# Minibinder variants against the collagen alpha-1(XX) fibronectin type-III domain

The target was a fibronectin type-III domain of the human collagen alpha-1(XX) chain.

Target sequence: APTSLVLSQVTSSSIRLSWTPAPRHPLKYLIVWRASRGGTPREVVVEGPAASTELHNLASRTEYLVSVFPIYEGGVGEGLRGLVTTAPLP

Starting binder: SKDEEFKIIIILMLSYLIKKIREGDEPDDDEDDHWIAEHLLEKAEEEGFEDEEINELKPEAKELLKKHQ

All structures and binding effects described here were predicted, not measured.

## The periphery and the surface around target F69 and R81

E50D/I54L improved predicted target engagement over the starting binder. Neither binder position, 50 in a loop or 54 in helix 3, touched the target consistently before or after, so the contacts did not explain the gain. This variant became the current lead.

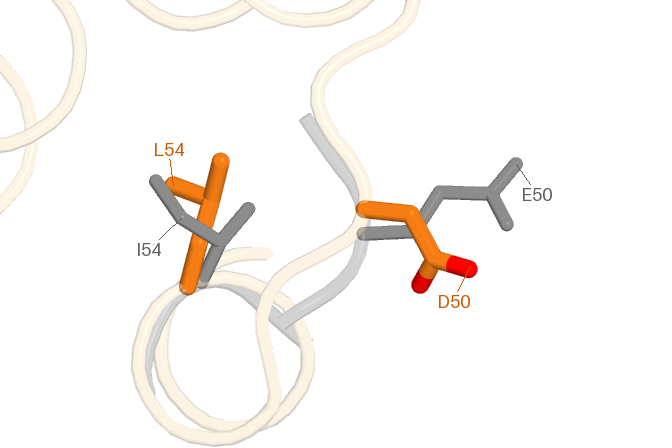
E50D/I54L, with no target residue near enough to draw; close-ups show old side chains in gray, new ones in orange and target residues in blue. The close-ups each come from a single predicted structure, whose polar contacts are dashed; the description keeps to bonds found in a majority of the models.

D29E/D33F, in helix 2, made the binder superior in modelled binding and was carried forward. F33 traded the aspartate's salt bridge with target R81 for packing against target F69. The longer E29 lay against target R81, replacing packing by binder D32, although it approached the like-charged target E78. Added packing may have helped, but neither change was tested alone.

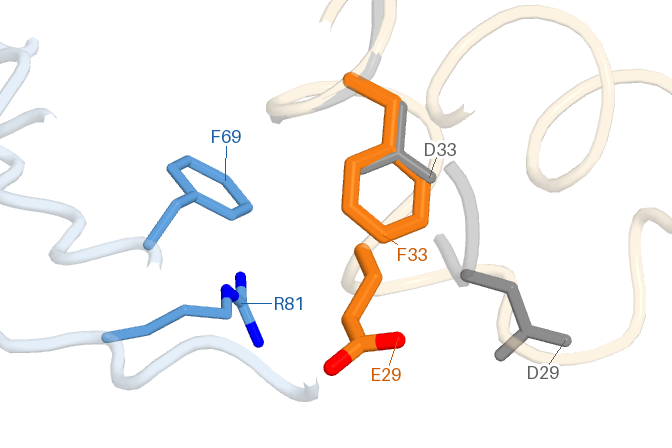
D29E/D33F beside target F69 and R81.

With F6N/I36T, the binder was expected to bind slightly less tightly, and the current lead stayed. In helix 1, F6 had rested on target E43, whereas N6 only grazed target V45. In helix 2, T36 kept the isoleucine's contact with target V32 but lost target F69. Binder I9 also lost packing on target K28 and L30. Smaller, polar side chains probably covered this surface less well, despite new salt bridges elsewhere.

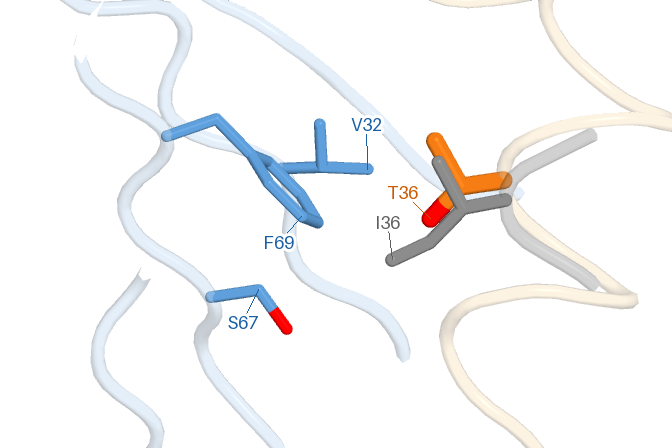
I36T with target V32, S67 and F69.

For D28E/E53K, predicted binding strength held steady, and the pair was not kept. In helix 2, D28's backbone hydrogen bond with target R81 gave way to a glancing contact, and binder E29 stopped packing on that arginine, suggesting that neither interaction was essential. Binder position 53, in helix 3, remained off the interface.

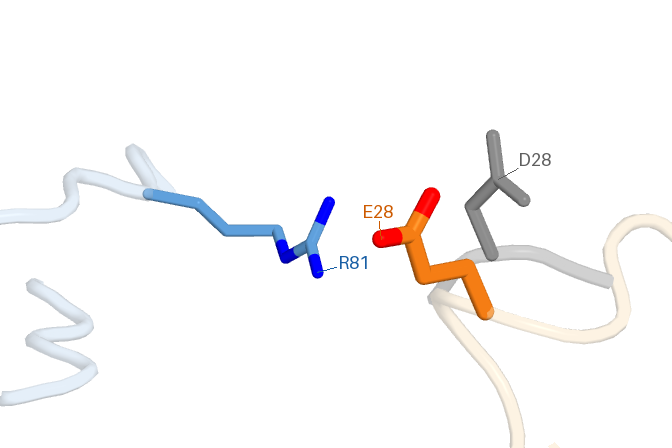
D28E next to target R81.

## Around target E43 and the neighboring hydrophobic strands

F6Y/K43A had lower predicted affinity than the current lead and was dropped. Y6 still lay against target E43 and added a hydrogen bond to it, but A43 in helix 2 lost the lysine's packing and salt bridge with that glutamate. Binder I9 also lost most of its packing. The new hydrogen bond apparently could not offset these losses.

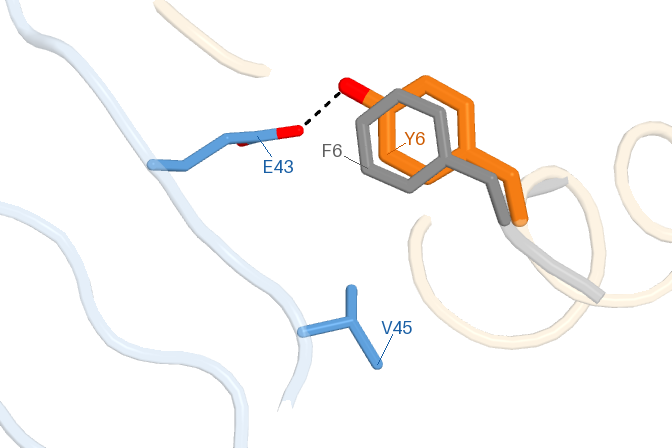
F6Y with target E43 and V45.

Y16F/H39I appeared to compromise computed binding and was set aside. In helix 1, F16 preserved the tyrosine's contacts with target F69 and V76. In helix 2, I39 still met target P41 but could not replace the histidine's hydrogen bond to target E43, and binder K43 lost its salt bridge there too. Losing both polar links plausibly outweighed a new bridge from binder K2 to target E47.

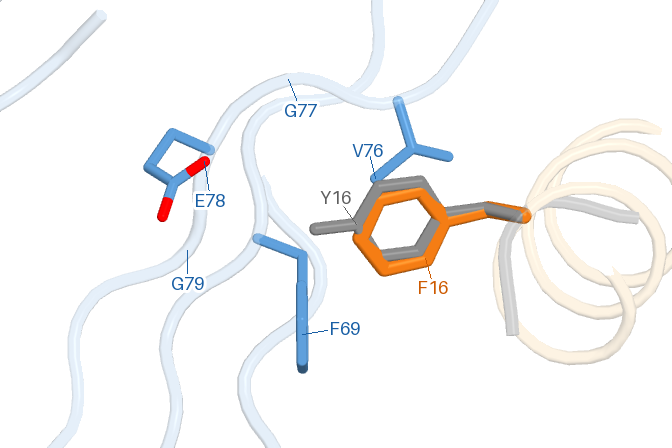
Y16F near target F69 and V76 through G79.

H39I/L40G sharply reduced predicted engagement and was rejected. H39 had contacted target P41 and E43, and L40 had covered target L30, but the variant could not be placed reliably on the target. Glycine removes the hydrophobic side chain and tends to destabilize helices, which may explain why this pair fared worse than the previous one containing H39I.

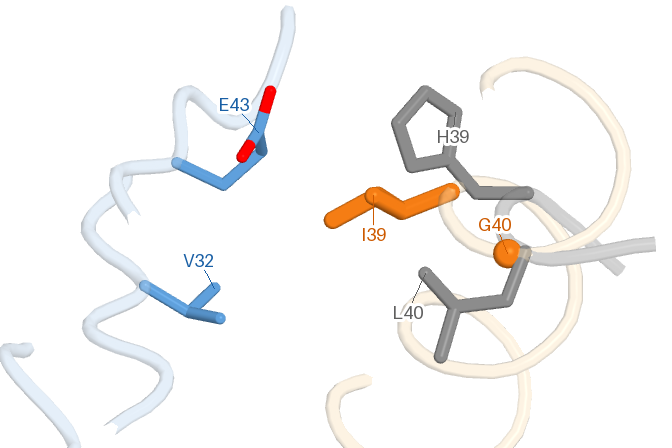
H39I/L40G with target V32 and E43, the old binder superimposed on the new pose.

F33N/E47R left modelled binding on par with the current lead, which was retained. N33 gave up the ring's contact with target F69, while binder position 47 in helix 2 had no stable contact either way. The phenylalanine therefore seemed dispensable, a caution against crediting its packing for the earlier gain.

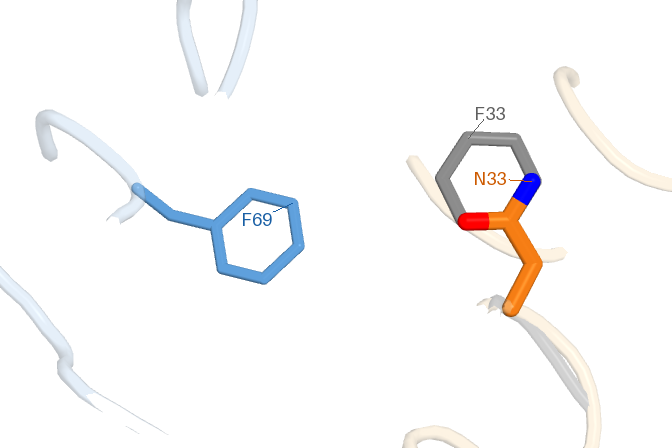
F33N beside target F69.

With D32T/F33Y/H39F/E47K, the binder was expected to bind about as tightly, and nothing was adopted. F39 lost the histidine's hydrogen bond but spread across target V32, P41, R42 and E43, perhaps compensating. T32 touched target L65 and exchanged a salt bridge with target R81 for a hydrogen bond, while binder D28 took over the charge pairing. Y33 only brushed target F69, and K47 stayed clear of the target.

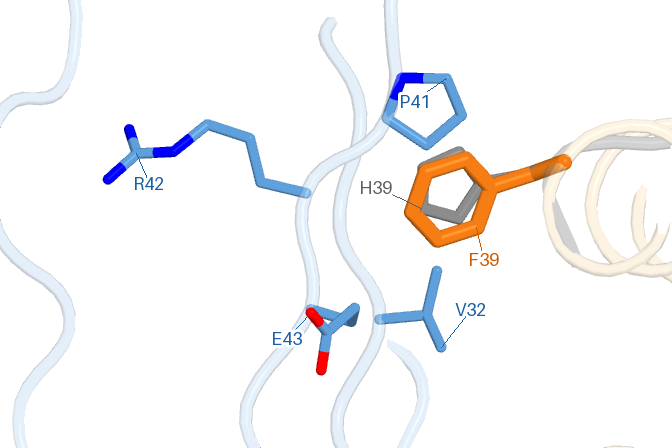
H39F against target V32, P41, R42 and E43.

## The helix 1 face and positions flanking the interface

For I9L/L12A/Y16I/D28E, predicted binding strength fell steeply, and the variant was discarded. In helix 1, I9 had nestled among target K28, L30, V45 and I71, L12 had skimmed target I71 and the adjoining loop, and Y16 had covered target F69 and V76. No dependable binding pose emerged. Since D28E had been tolerated earlier, reshaping this hydrophobic face was the likelier cause, though no single change could be blamed.

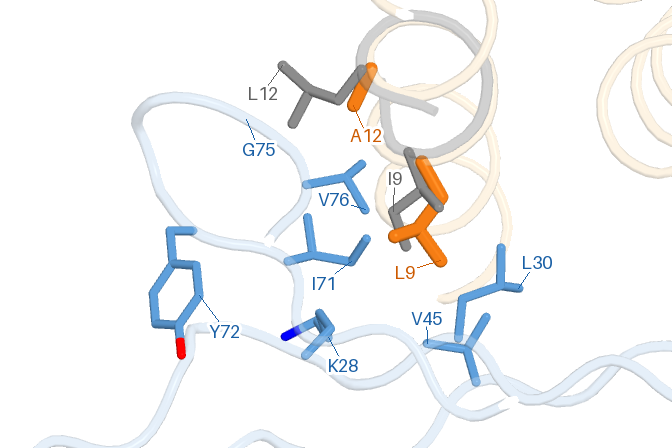
I9L/L12A with target K28, L30, V45, I71, Y72, G75 and V76.

L41Y/L65I had predicted affinity similar to the current lead and was not taken up. These binder positions, in helices 2 and 3, made no lasting target contact in either form, consistent with the neutral result.

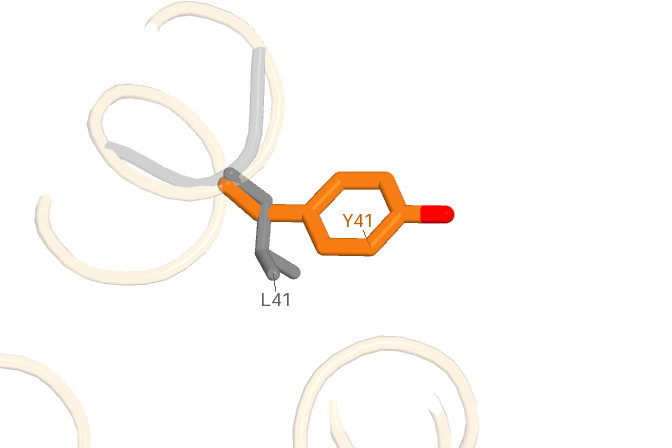
L41Y, with no target residue within drawing range.

D32T/E47K appeared neutral in the predictions, leaving the current lead in place. T32 again swapped the salt bridge with target R81 for packing on target L65, and K47 remained off the interface. Binder D28 again paired with the arginine, suggesting that nearby acidic residues could substitute for each other.

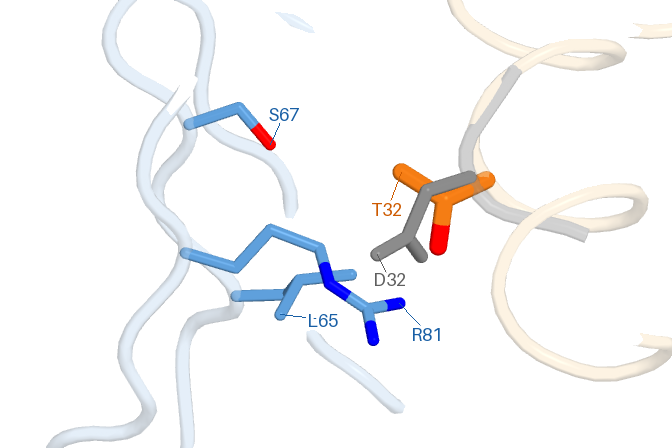
D32T among target L65, S67 and R81.

D50T/E53K gave comparable computed engagement and was not retained. These loop and helix 3 changes made the binder less negative, but neither site engaged the target before or after.

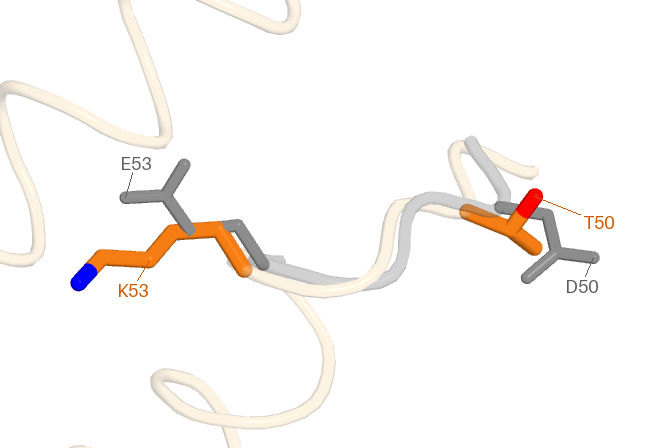
D50T/E53K, with no target residue close enough to show.

## The rim around target P41 and the outer positions

S15A/D25G/D28E/H39F made the binder inferior in modelled binding and was dropped. Binder positions 15 in helix 1 and 25 in a loop stayed out of contact, and E28 lost the backbone hydrogen bond with target R81. F39 again exchanged a hydrogen bond for broader packing, while binder I9, I36 and L40 lost contact with target K28, V32 and L30, respectively. H39F and D28E had each been tolerated in other combinations, so the cost may have come from their pairing or from the noncontacting changes.

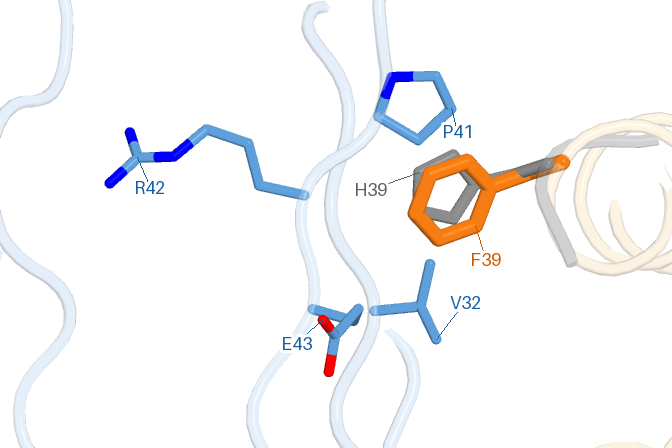
H39F alongside target V32, P41, R42 and E43.

With L12W/H39V, the binder was expected to bind far less tightly, and the current lead stood. W12 turned the leucine's light contacts into packing on target I71, E73 and G74. V39 kept target P41 but lost the hydrogen bond to target E43. That loss, valine's poor helix propensity or the bulky indole against the target loop could each have contributed.

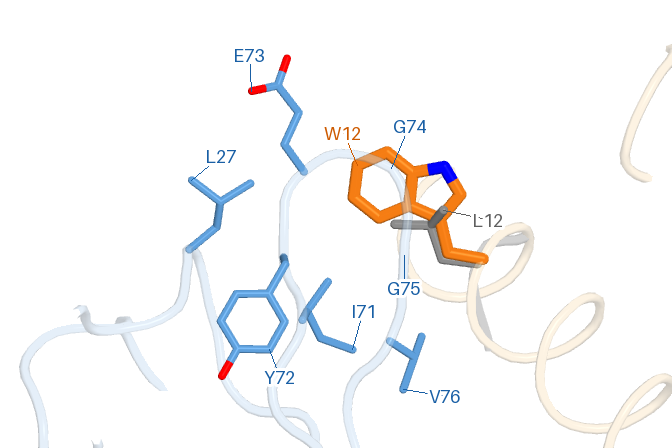
L12W with target L27 and I71 through V76.

For K7M/E53K/L65V/K67A, predicted binding strength grew slightly, making this variant the current lead. Binder position 7 sat in helix 1 and the others in helix 3. None held a target contact before or after, so the interface offered no explanation.

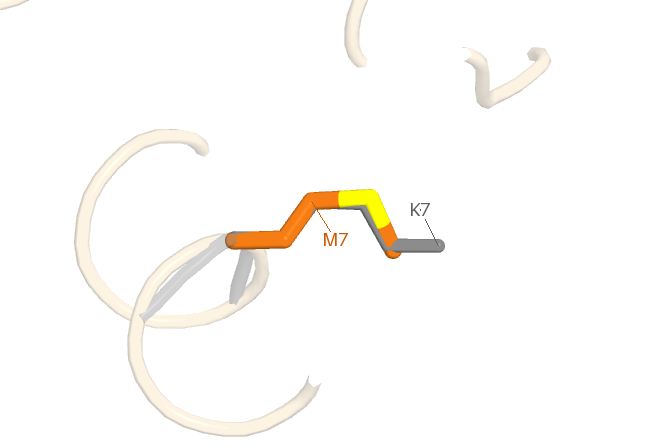
K7M, with no target residue near enough to appear.

E5Y/F6R/E29Q/W35Y had lower predicted affinity than this new lead and was not kept. Y5 in helix 1 still lay on target K28 but lacked the glutamate's salt bridge. R6 lost contact with target E43, and Q29 only grazed target R81. In helix 2, W35 had spanned target V32, W33, R34, P41 and L65, whereas the smaller Y35 reached target R34 and G38. Lost charge pairing and reduced hydrophobic coverage may both have mattered.

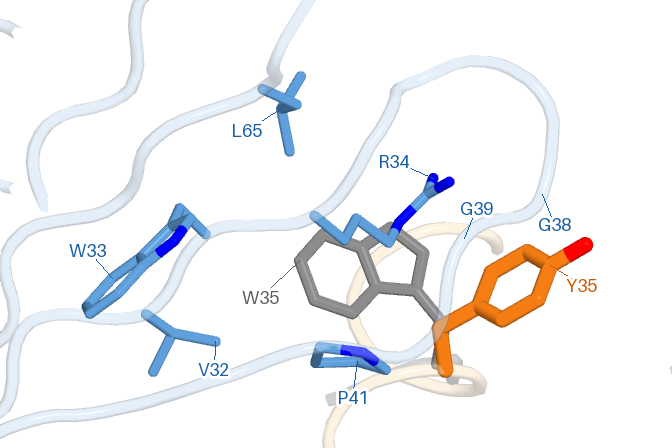
W35Y with target V32, W33, R34, G38, P41 and L65.

## The whole interface

The best design combined E50D/I54L, D29E/D33F and K7M/E53K/L65V/K67A. It was predicted to bind far better than the starting binder, with a confidently modelled interface.

Final binder: SKDEEFMIIIILMLSYLIKKIREGDEPDEDEDFHWIAEHLLEKAEEEGFDDEKLNELKPEAKELVKAHQ

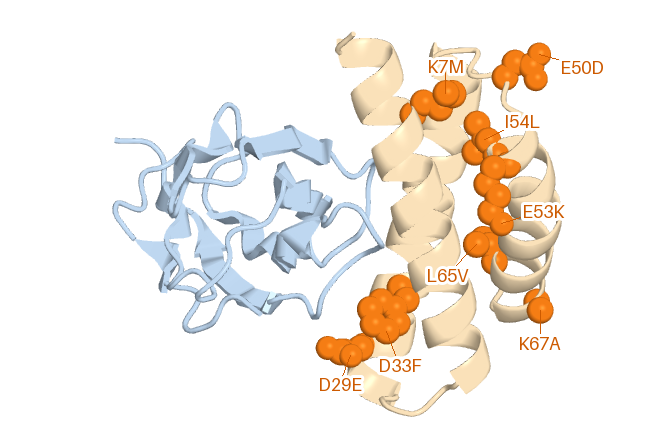
The final complex, with the target in pale blue, the binder in pale orange and side chains that differ from the start as orange spheres.

The predictions favored two helices laying hydrophobic side chains across the target's strands. On helix 1, binder I9, M13 and an aromatic Y16 covered target L30, V45, F69, I71 and the loop residue V76, with F6 against target E43. On helix 2, a large W35 and aliphatic I36 and L40 covered the surface around target L30, V32, P41 and F69.

Around this patch, the predictions favored complementary polar groups: an acid at binder position 5 for target K28, a hydrogen-bonding H39 and basic K43 for target E43, and an acid at binder position 28 or 32 for target R81. Binder positions 32 and 33 tolerated substitution, as did several sites away from the interface.

Because changes always came in groups, the evidence against any one was indirect. The predictions disfavored variants with isoleucine or valine at binder position 39, glycine at 40, tryptophan at 12, a smaller ring at 35, a reshaped helix 1 face, or no salt bridge to target K28 or E43.